Student: The target is an antitoxin Xre/MbcA/ParS-like toxin-binding domain-containing protein from Bradyrhizobium: MTRNEYVRHSKEHALSLLKAGRAHEAVAWMMTNMRVSPSFRIPREIHAIGICAAAANDAAGVRAYIEGFV

The starting antibody Fv is: VH: QVQLVQSGAEVKKPGASVKVSCKASGYTFTNSFINWVRQAPGQGLEWMGWIYPGRGYTNYAQKVQGRVTMTADTSTSTAYMDLRSLRSDDTAVYYCARGYVSWGQHSDSYMDVWGQGTTVTVSS VL: DIVMTQTPLSLSVTPGQPASISCKSSQSLVDDDGDTYLYWYLQKPGQPPQLLIYEVSNRFSGVPDRFSGSGSGTDFTLKISRVEAEDVGIYYCMQSLDLPYTFGQGTKVEIK

Predicted starting complex, target first:
Amino acid sequence: MTRNEYVRHSKEHALSLLKAGRAHEAVAWMMTNMRVSPSFRIPREIHAIGICAAAANDAAGVRAYIEGFV
Amino acid sequence: QVQLVQSGAEVKKPGASVKVSCKASGYTFTNSFINWVRQAPGQGLEWMGWIYPGRGYTNYAQKVQGRVTMTADTSTSTAYMDLRSLRSDDTAVYYCARGYVSWGQHSDSYMDVWGQGTTVTVSS
Amino acid sequence: DIVMTQTPLSLSVTPGQPASISCKSSQSLVDDDGDTYLYWYLQKPGQPPQLLIYEVSNRFSGVPDRFSGSGSGTDFTLKISRVEAEDVGIYYCMQSLDLPYTFGQGTKVEIK
């Protein structure tokens, strides 16, 4: 699986969790999947956006966090 | 060029409130954090908190939790720090600083651009 | 809170000579991904702080190559290979691994 395919599949699953109302799990999924390889170097501040969005029940914020990964 | 321009000096009495503004230009205001950092006379730097202006998410240092509110107006690209119940030990220069983050494969994060500072003096 | 301890707190340097500043954290600044959240700032007299080094050893844009950072875990060093008059000010290390972000006490560097 290519890097781009992996990122896309991870985002699709996270978005499906979000649509099911499972915002905290969607963020946790992205956090876990974006650390699979040393080439995925994501600052803690990026993940803080997702964590804050979930804590605020801001579904649009969680979606924006998920969609930001490339 | 990226700039942060802060409001002017303030003199306050104990128990009052102060609201410092930080106007951003030269970048997309909603894509970065704004940090607030203060420096008491002759002392070091103390982080107070940050706001993520696009969504309004905040985090405050425990020491100021309950007395501080950080807000942002995206239509004017301006962040605000409101500190209430002022005490003499709140006398400091207050700085805003952009918390830059980059998205992607090789993401970076750092506080790169700082405002000029706002002197707040609290005296009885 | 992560405590950041700088040594020395004051340093008087002859122009053209090297300078070295130590920063020690009360706990490791390495996250689960192996990234280290250690930064160096310079505050020149009458100015706001300016970023010098991010993530231990990366020079920020426009910072002269006479500045270098090194270290790992809890022990970090900022070196200036040849101090110039414009390098005068207070140097702070900072961590952003955990909230609240915390700074060292500062190291004042001045010319002899």
């Amino acid at each position: 699986m290519t890097r781009n395919e992996y990122v896309r599949h991870s985002k699709e699953h996270a978005l499906s969790l979000l649509k099911a109302g499972r915002a905290h799990e969607a963020v946790a999924w992205m956090m876990t999947n974006m650390r699979v390889s040393p080439s995925f170097r994501i600052p803690r501040e990026i993940h803080a956006i997702g964590i804050c969005a979930a804590a605020a029940n801001d579904a649009a914020g969680v979606r924006a966090y998920i969609e930001g990964f490339v | 060029q990226v700039q942060l321009v802060q409001s002017g000096a303030e003199v306050k009495k104990p128990g009052a409130s102060v609201k410092v503004s930080c106007k951003a230009s030269g970048y997309t205001f909603t894509n970065s954090f704004i940090n607030w950092v203060r420096q008491a006379p002759g002392q070091g730097l103390e982080w107070m908190g940050w706001i993520y202006p696009g969504r309004g998410y905040t985090n405050y240092a425990q020491k100021v939790q309950g007395r501080v509110t950080m807000t942002a107006d995206t239509s004017t690209s301006t962040a605000y720090m409101d500190l209430r119940s002022l005490r003499s030990d709140d006398t400091a220069v207050y700085y805003c600083a952009r918390g830059y983050v980059s998205w992607g494969q090789h993401s970076d994060s750092y506080m790169d651009v700082w405002g000029q500072g706002t002197t707040v003096t609290v005296s009885s | 809170d992560i405590v950041m301890t700088q040594t020395p707190l004051s340093l008087s340097v002859t122009p053209g000579q090297p300078a070295s500043i130590s920063c020690k954290s009360s706990q490791s600044l390495v996250d689960d991904d192996g990234d280290t959240y250690l930064y160096w700032y310079l505050q020149k007299p009458g100015q706001p702080p300016q970023l010098l080094i991010y993530e231990v050893s990366n020079r920020f844009s426009g910072v002269p190559d006479r500045f270098s950072g090194s270290g790992s875990g809890t022990d970090f060093t900022l070196k200036i290979s040849r101090v110039e008059a414009e390098d005068v000010g207070i140097y702070y290390c900072m961590q952003s691994l955990d909230l609240p972000y915390t700074f060292g006490q500062g190291t004042k560097v001045e010319i002899k």

Where do they meet?

Tutor: All structures and binding outcomes here come from computation, not measurement. Numbering is sequential along each chain; HC and LC mark the antibody's heavy and light chains, and unmarked residues are the target's. The HC loops cover a helical surface around Glu45, Ile46 and Ile49, while acidic LC residues face Arg35, Arg41 and Arg44.

Student: What does HC Q105Y do in CDR-H3?

Tutor: The glutamine rests against Arg3. With tyrosine, predicted affinity falls, so the starting sequence remains our working design. Tyrosine adds hydrogen bonds to Arg3 and, backbone to backbone, Arg41, so the contacts don't explain the loss.

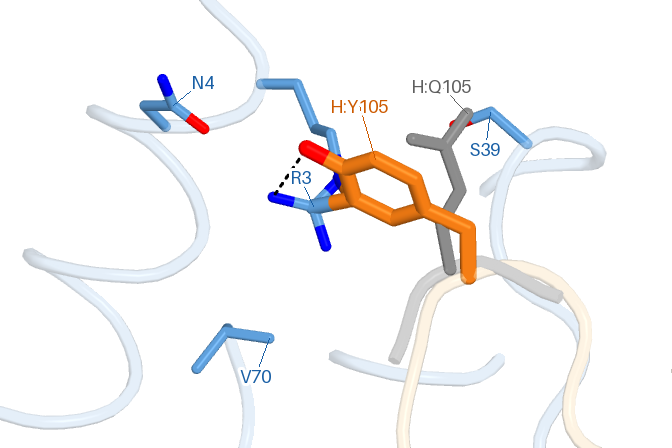
HC Q105Y near Arg3 and Val70, with the old side chain gray, the new orange and target residues blue. These views use one predicted model apiece and draw its polar contacts as dashes; the text counts only contacts that most of the models share.

Student: And HC G99L with HC V101A, in the same loop?

Tutor: The glycine has no stable contact, and the valine touches Ile46. This mutant scores above the start and becomes the working design. Leucine reaches Glu45, while alanine touches Pro43 and Ile46. Redistributing bulk may improve the fit, though neither swap can be credited alone.

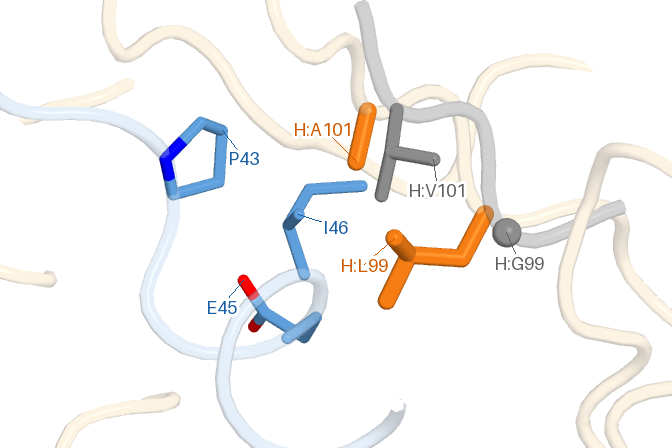
HC G99L and V101A beside Pro43, Glu45 and Ile46.

Student: What about LC D33E and D35V in CDR-L1?

Tutor: These aspartates form salt bridges with Arg35 and Arg41, respectively. Predicted affinity hardly moves, and neither swap is kept. Glutamate preserves the Arg35 bridge, while valine lies against Arg41, perhaps offsetting the lost charge pair.

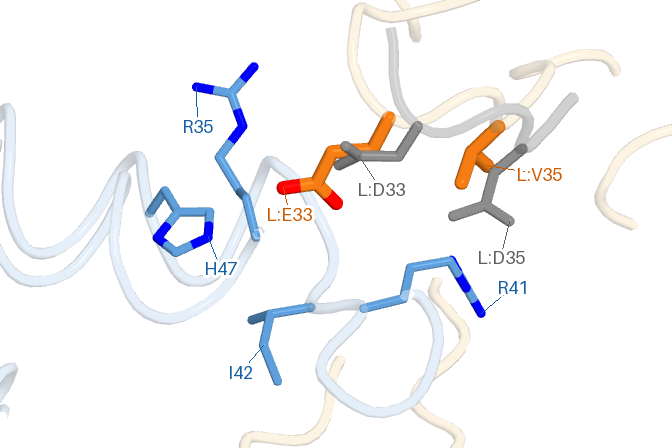
LC D33E and D35V near Arg35 and Arg41.

Student: How do HC H106W and S109E fare in CDR-H3?

Tutor: The histidine grazes Arg41; the serine touches Pro43 and hydrogen-bonds to Glu45. The mutant is expected to be a far weaker binder and is dropped. Tryptophan stays peripheral. Glutamate gains hydrogen bonds to the target backbone but puts negative charge beside Glu45, making repulsion a likely contributor.

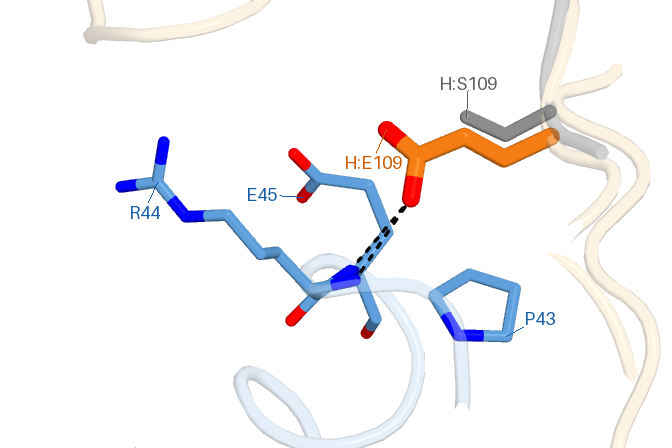
HC S109E beside Pro43, Arg44 and Glu45.

Student: And HC W50Y in CDR-H2, with HC S102L in CDR-H3?

Tutor: The tryptophan sits against Glu45 and Ala48, while the serine skims Ile42, Pro43 and Ile46. The pair scores below the working design. Tyrosine scarcely reaches Ala48, leucine adds little, and LC Tyr101 loses its hydrogen bond to Glu45. The smaller ring may leave this patch underfilled.

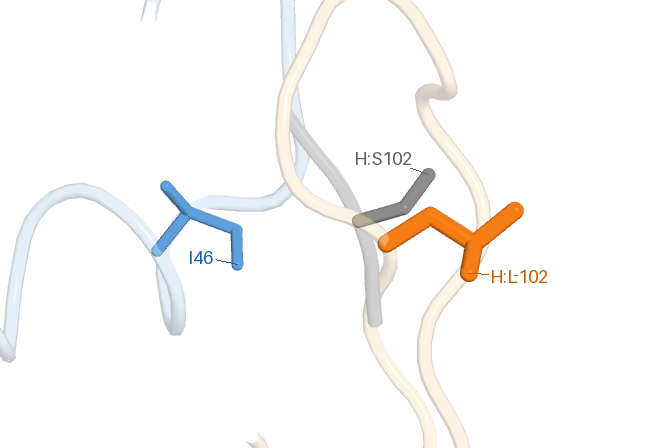
HC S102L near Ile46.

Student: What happens with HC Y57M and L99F?

Tutor: The CDR-H2 tyrosine covers Cys52 and Ala53 and hydrogen-bonds to Asp58; the leucine meets Glu45. Predicted affinity falls sharply, so both stay as they were. The mutant cannot be placed reliably on the target, leaving lost tyrosine contacts or crowding by phenylalanine as guesses.

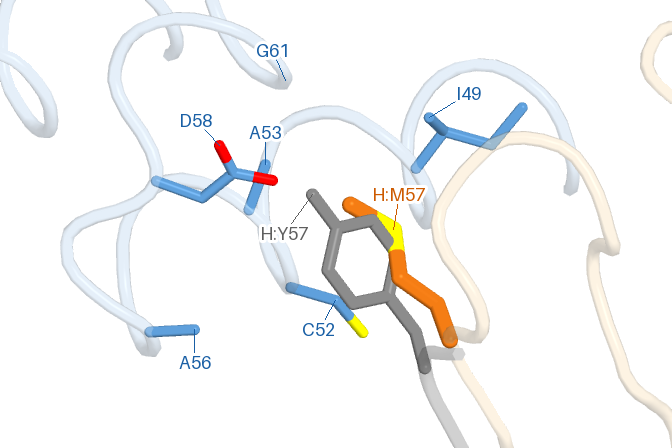
HC Y57M near Cys52, Ala53 and Asp58.

Student: What about HC S109K?

Tutor: Again, the serine touches Pro43 and hydrogen-bonds to Glu45. Lysine scores about level with it and is not adopted. A salt bridge to Glu45 forms, but other contacts with Arg41, Arg44 and Glu45 disappear, possibly cancelling the benefit.

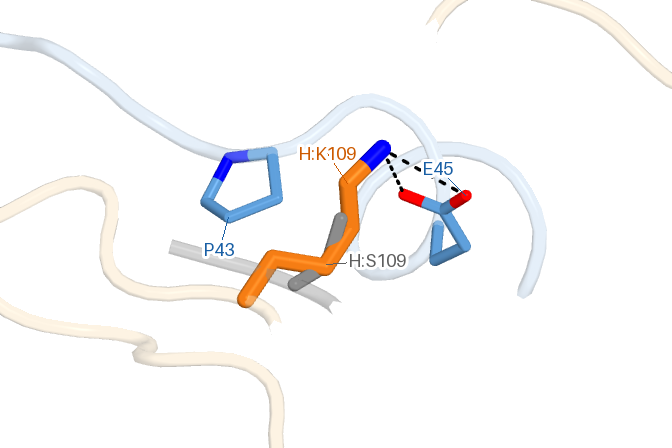
HC S109K beside Pro43 and Glu45.

Student: And HC S102D?

Tutor: This serine only brushes Ile42, Pro43 and Ile46. The swap is computed to be roughly neutral, so serine stays. Aspartate makes the same faint contacts, probably too marginal for its charge to matter.

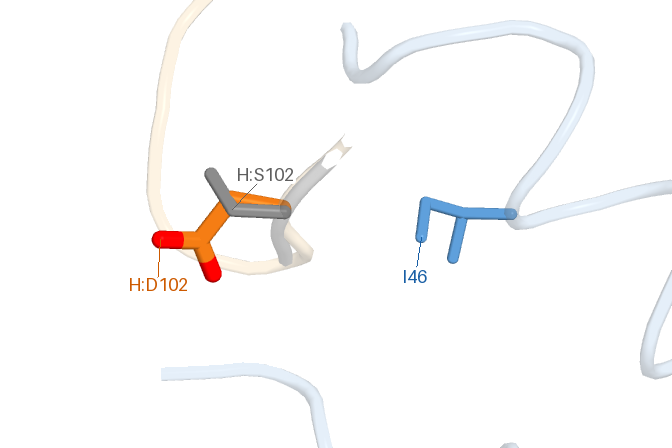
HC S102D near Ile46.

Student: Next door, what does HC W103Y do?

Tutor: The tryptophan nestles among Ile46, Ile49, Gly68 and Phe69, hydrogen-bonding to the Tyr65 backbone. Tyrosine is superior by the score and enters the working design. It keeps that bond, gives up Ile49 and adds packing against Ile42 and Tyr65. The smaller ring may fit this hydrophobic patch more comfortably.

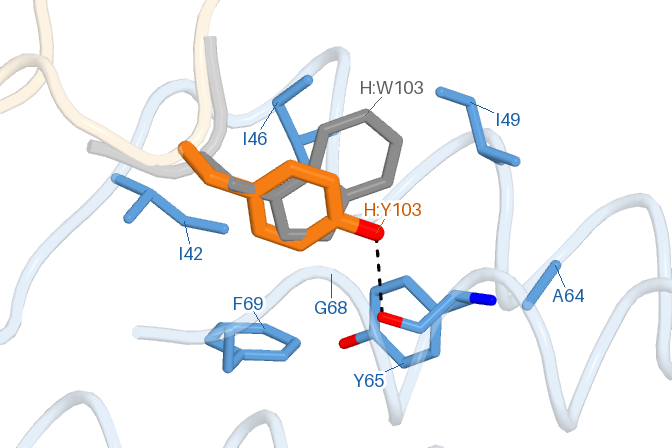
HC W103Y among Ile42, Ile46, Tyr65 and Phe69.

Student: How about HC D108E with LC D35N and LC L99P?

Tutor: HC Asp108 grazes Pro43, LC Asp35 forms a salt bridge with Arg41, and LC Leu99 in CDR-L3 has no lasting contact. Predicted affinity rises, and all three carry forward. Asparagine lies against Arg41 and hydrogen-bonds to it and the Ile42 backbone; glutamate and proline remain peripheral. HC Ser107 also gains a bond to the Phe40 backbone. These bonds may help, but the swaps' contributions cannot be separated.

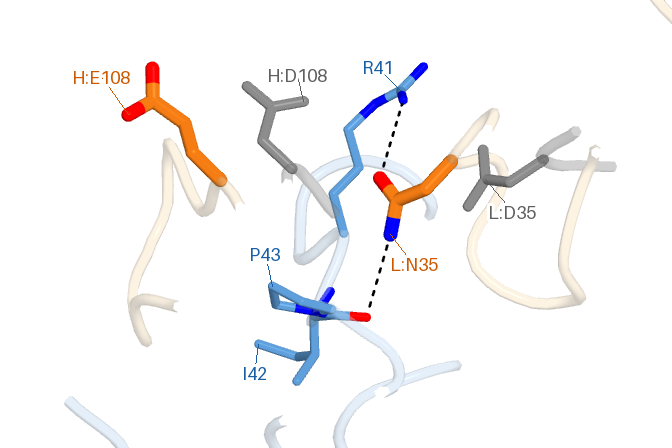
LC D35N and HC D108E near Arg41, Ile42 and Pro43.

Student: And HC N31D in CDR-H1, with HC G54A in CDR-H2?

Tutor: Neither original residue consistently touches the target. The pair is computed to be favorable and joins the working design. The replacements make no stable contact either, and LC Asn35 loses its hydrogen bond to Arg41, so the contacts leave this gain unexplained.

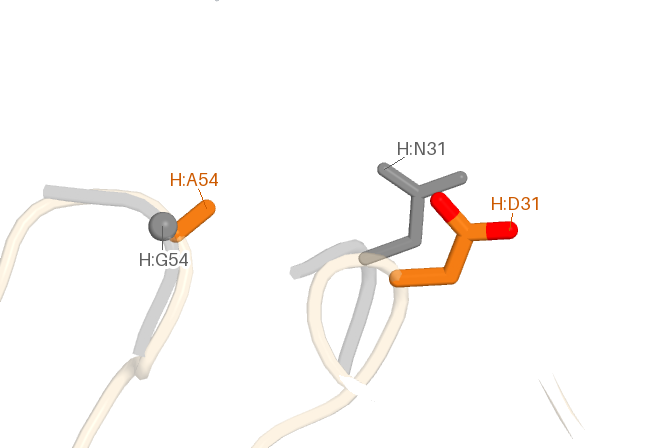
HC N31D and G54A, with no target residue close enough to show.

Student: What comes of HC Y52F with LC N35V?

Tutor: The CDR-H2 tyrosine leans on Ile49; the asparagine touches Arg41 and bonds to the Ile42 backbone. This mutant is inferior by the score and is set aside. Both replacements keep the packing, but the backbone bond goes, as does the bridge from LC Asp33 to Arg35. Those losses may outweigh new salt bridges from LC Asp31, though the missing tyrosine hydroxyl could also matter.

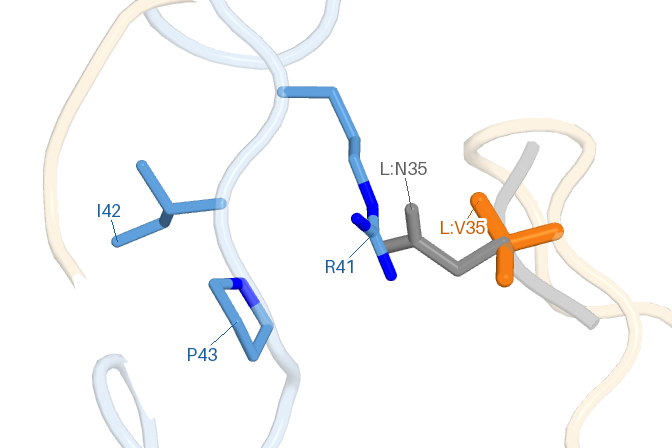
LC N35V beside Arg41, Ile42 and Pro43.

Student: And HC R55S with HC S102T?

Tutor: The CDR-H2 arginine pairs with Asp58 and touches Ala60 and Gly61; the serine skims Pro43 and Ile46. The mutant scores far below the working design, and no dependable binding arrangement emerges. Losing the salt bridge is a plausible cause, but the arginine swap is never tested alone.

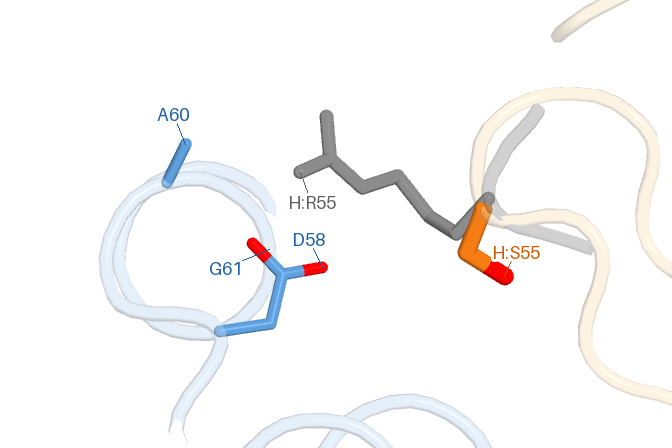
HC R55S near Asp58, Ala60 and Gly61.

Student: What about LC D32T, D33I and Y37K in CDR-L1?

Tutor: Both aspartates touch Arg35, with LC Asp33 forming a salt bridge to it and also meeting Arg41. The tyrosine rests on Arg44 and bonds to its backbone. The trio is computed to be strongly unfavorable and is discarded. Threonine has no stable partner, isoleucine contacts Arg41 and Ile42, and lysine pairs with Glu45. Removing two acids while adding a positive charge probably suits this arginine-rich surface poorly.

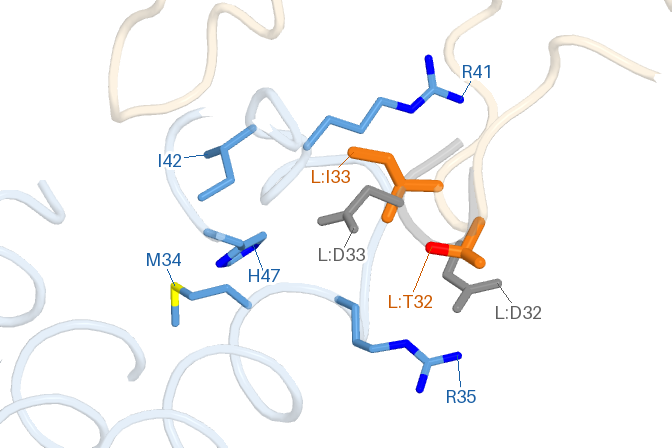
LC D32T and D33I near Arg35, Arg41 and Ile42.

Student: How do HC Q105T and S107Y fare?

Tutor: The glutamine touches Arg3; the serine contacts Arg41 and Pro43 and bonds to the Phe40 and Arg41 backbones. Predicted affinity is essentially unchanged, so the working design stands. Threonine just brushes Val70, while tyrosine spans Arg41 to Pro43 and bonds to the Val70 backbone. Gains and losses may balance.

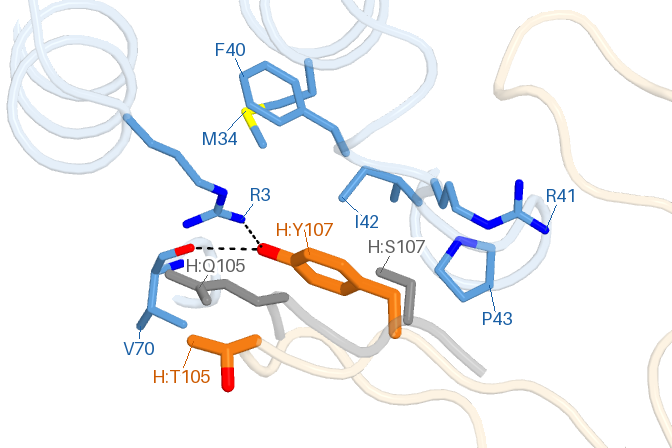
HC Q105T and S107Y near Arg3, Arg41, Pro43 and Val70.

Student: Which design comes out best overall?

Tutor: It carries HC N31D, G54A, G99L, V101A, W103Y and D108E, plus LC D35N and L99P. It has a confidently modelled interface and is expected to be a far stronger binder than the start: VH: QVQLVQSGAEVKKPGASVKVSCKASGYTFTDSFINWVRQAPGQGLEWMGWIYPARGYTNYAQKVQGRVTMTADTSTSTAYMDLRSLRSDDTAVYYCARLYASYGQHSESYMDVWGQGTTVTVSS VL: DIVMTQTPLSLSVTPGQPASISCKSSQSLVDDDGNTYLYWYLQKPGQPPQLLIYEVSNRFSGVPDRFSGSGSGTDFTLKISRVEAEDVGIYYCMQSLDPPYTFGQGTKVEIK

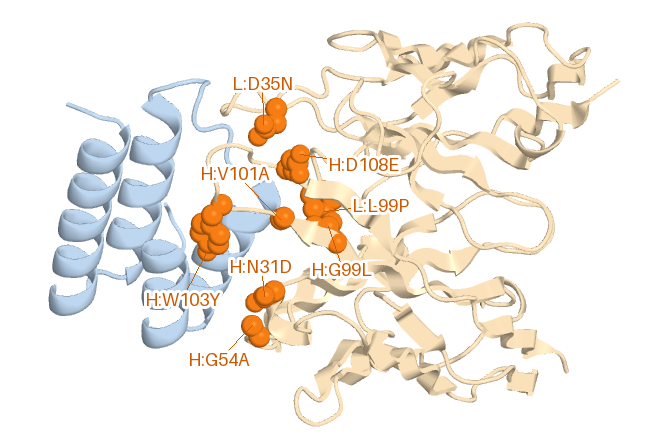
The final complex, with the target pale blue, the binder pale orange and changed side chains as orange spheres.

Student: So what does this target want from a binder?

Tutor: The predictions favor close packing around Glu45, Ile46 and Phe69: tyrosine at HC 103, the only individually isolated gain, and leucine at HC 99 paired with alanine at HC 101. They also favor keeping HC Trp50 over Ala48, and HC Arg55 and HC Tyr57 facing Asp58, though that evidence comes from combined swaps.

Along the target's arginines, the preferred designs have acids at LC 32 and 33, with LC Asn35 and LC Tyr37 bonding to the target backbone. HC 109 accepts serine or lysine. The predictions argue against placing an acid there beside Glu45, shrinking the CDR-H2 contact residues, or making CDR-L1 markedly more positive.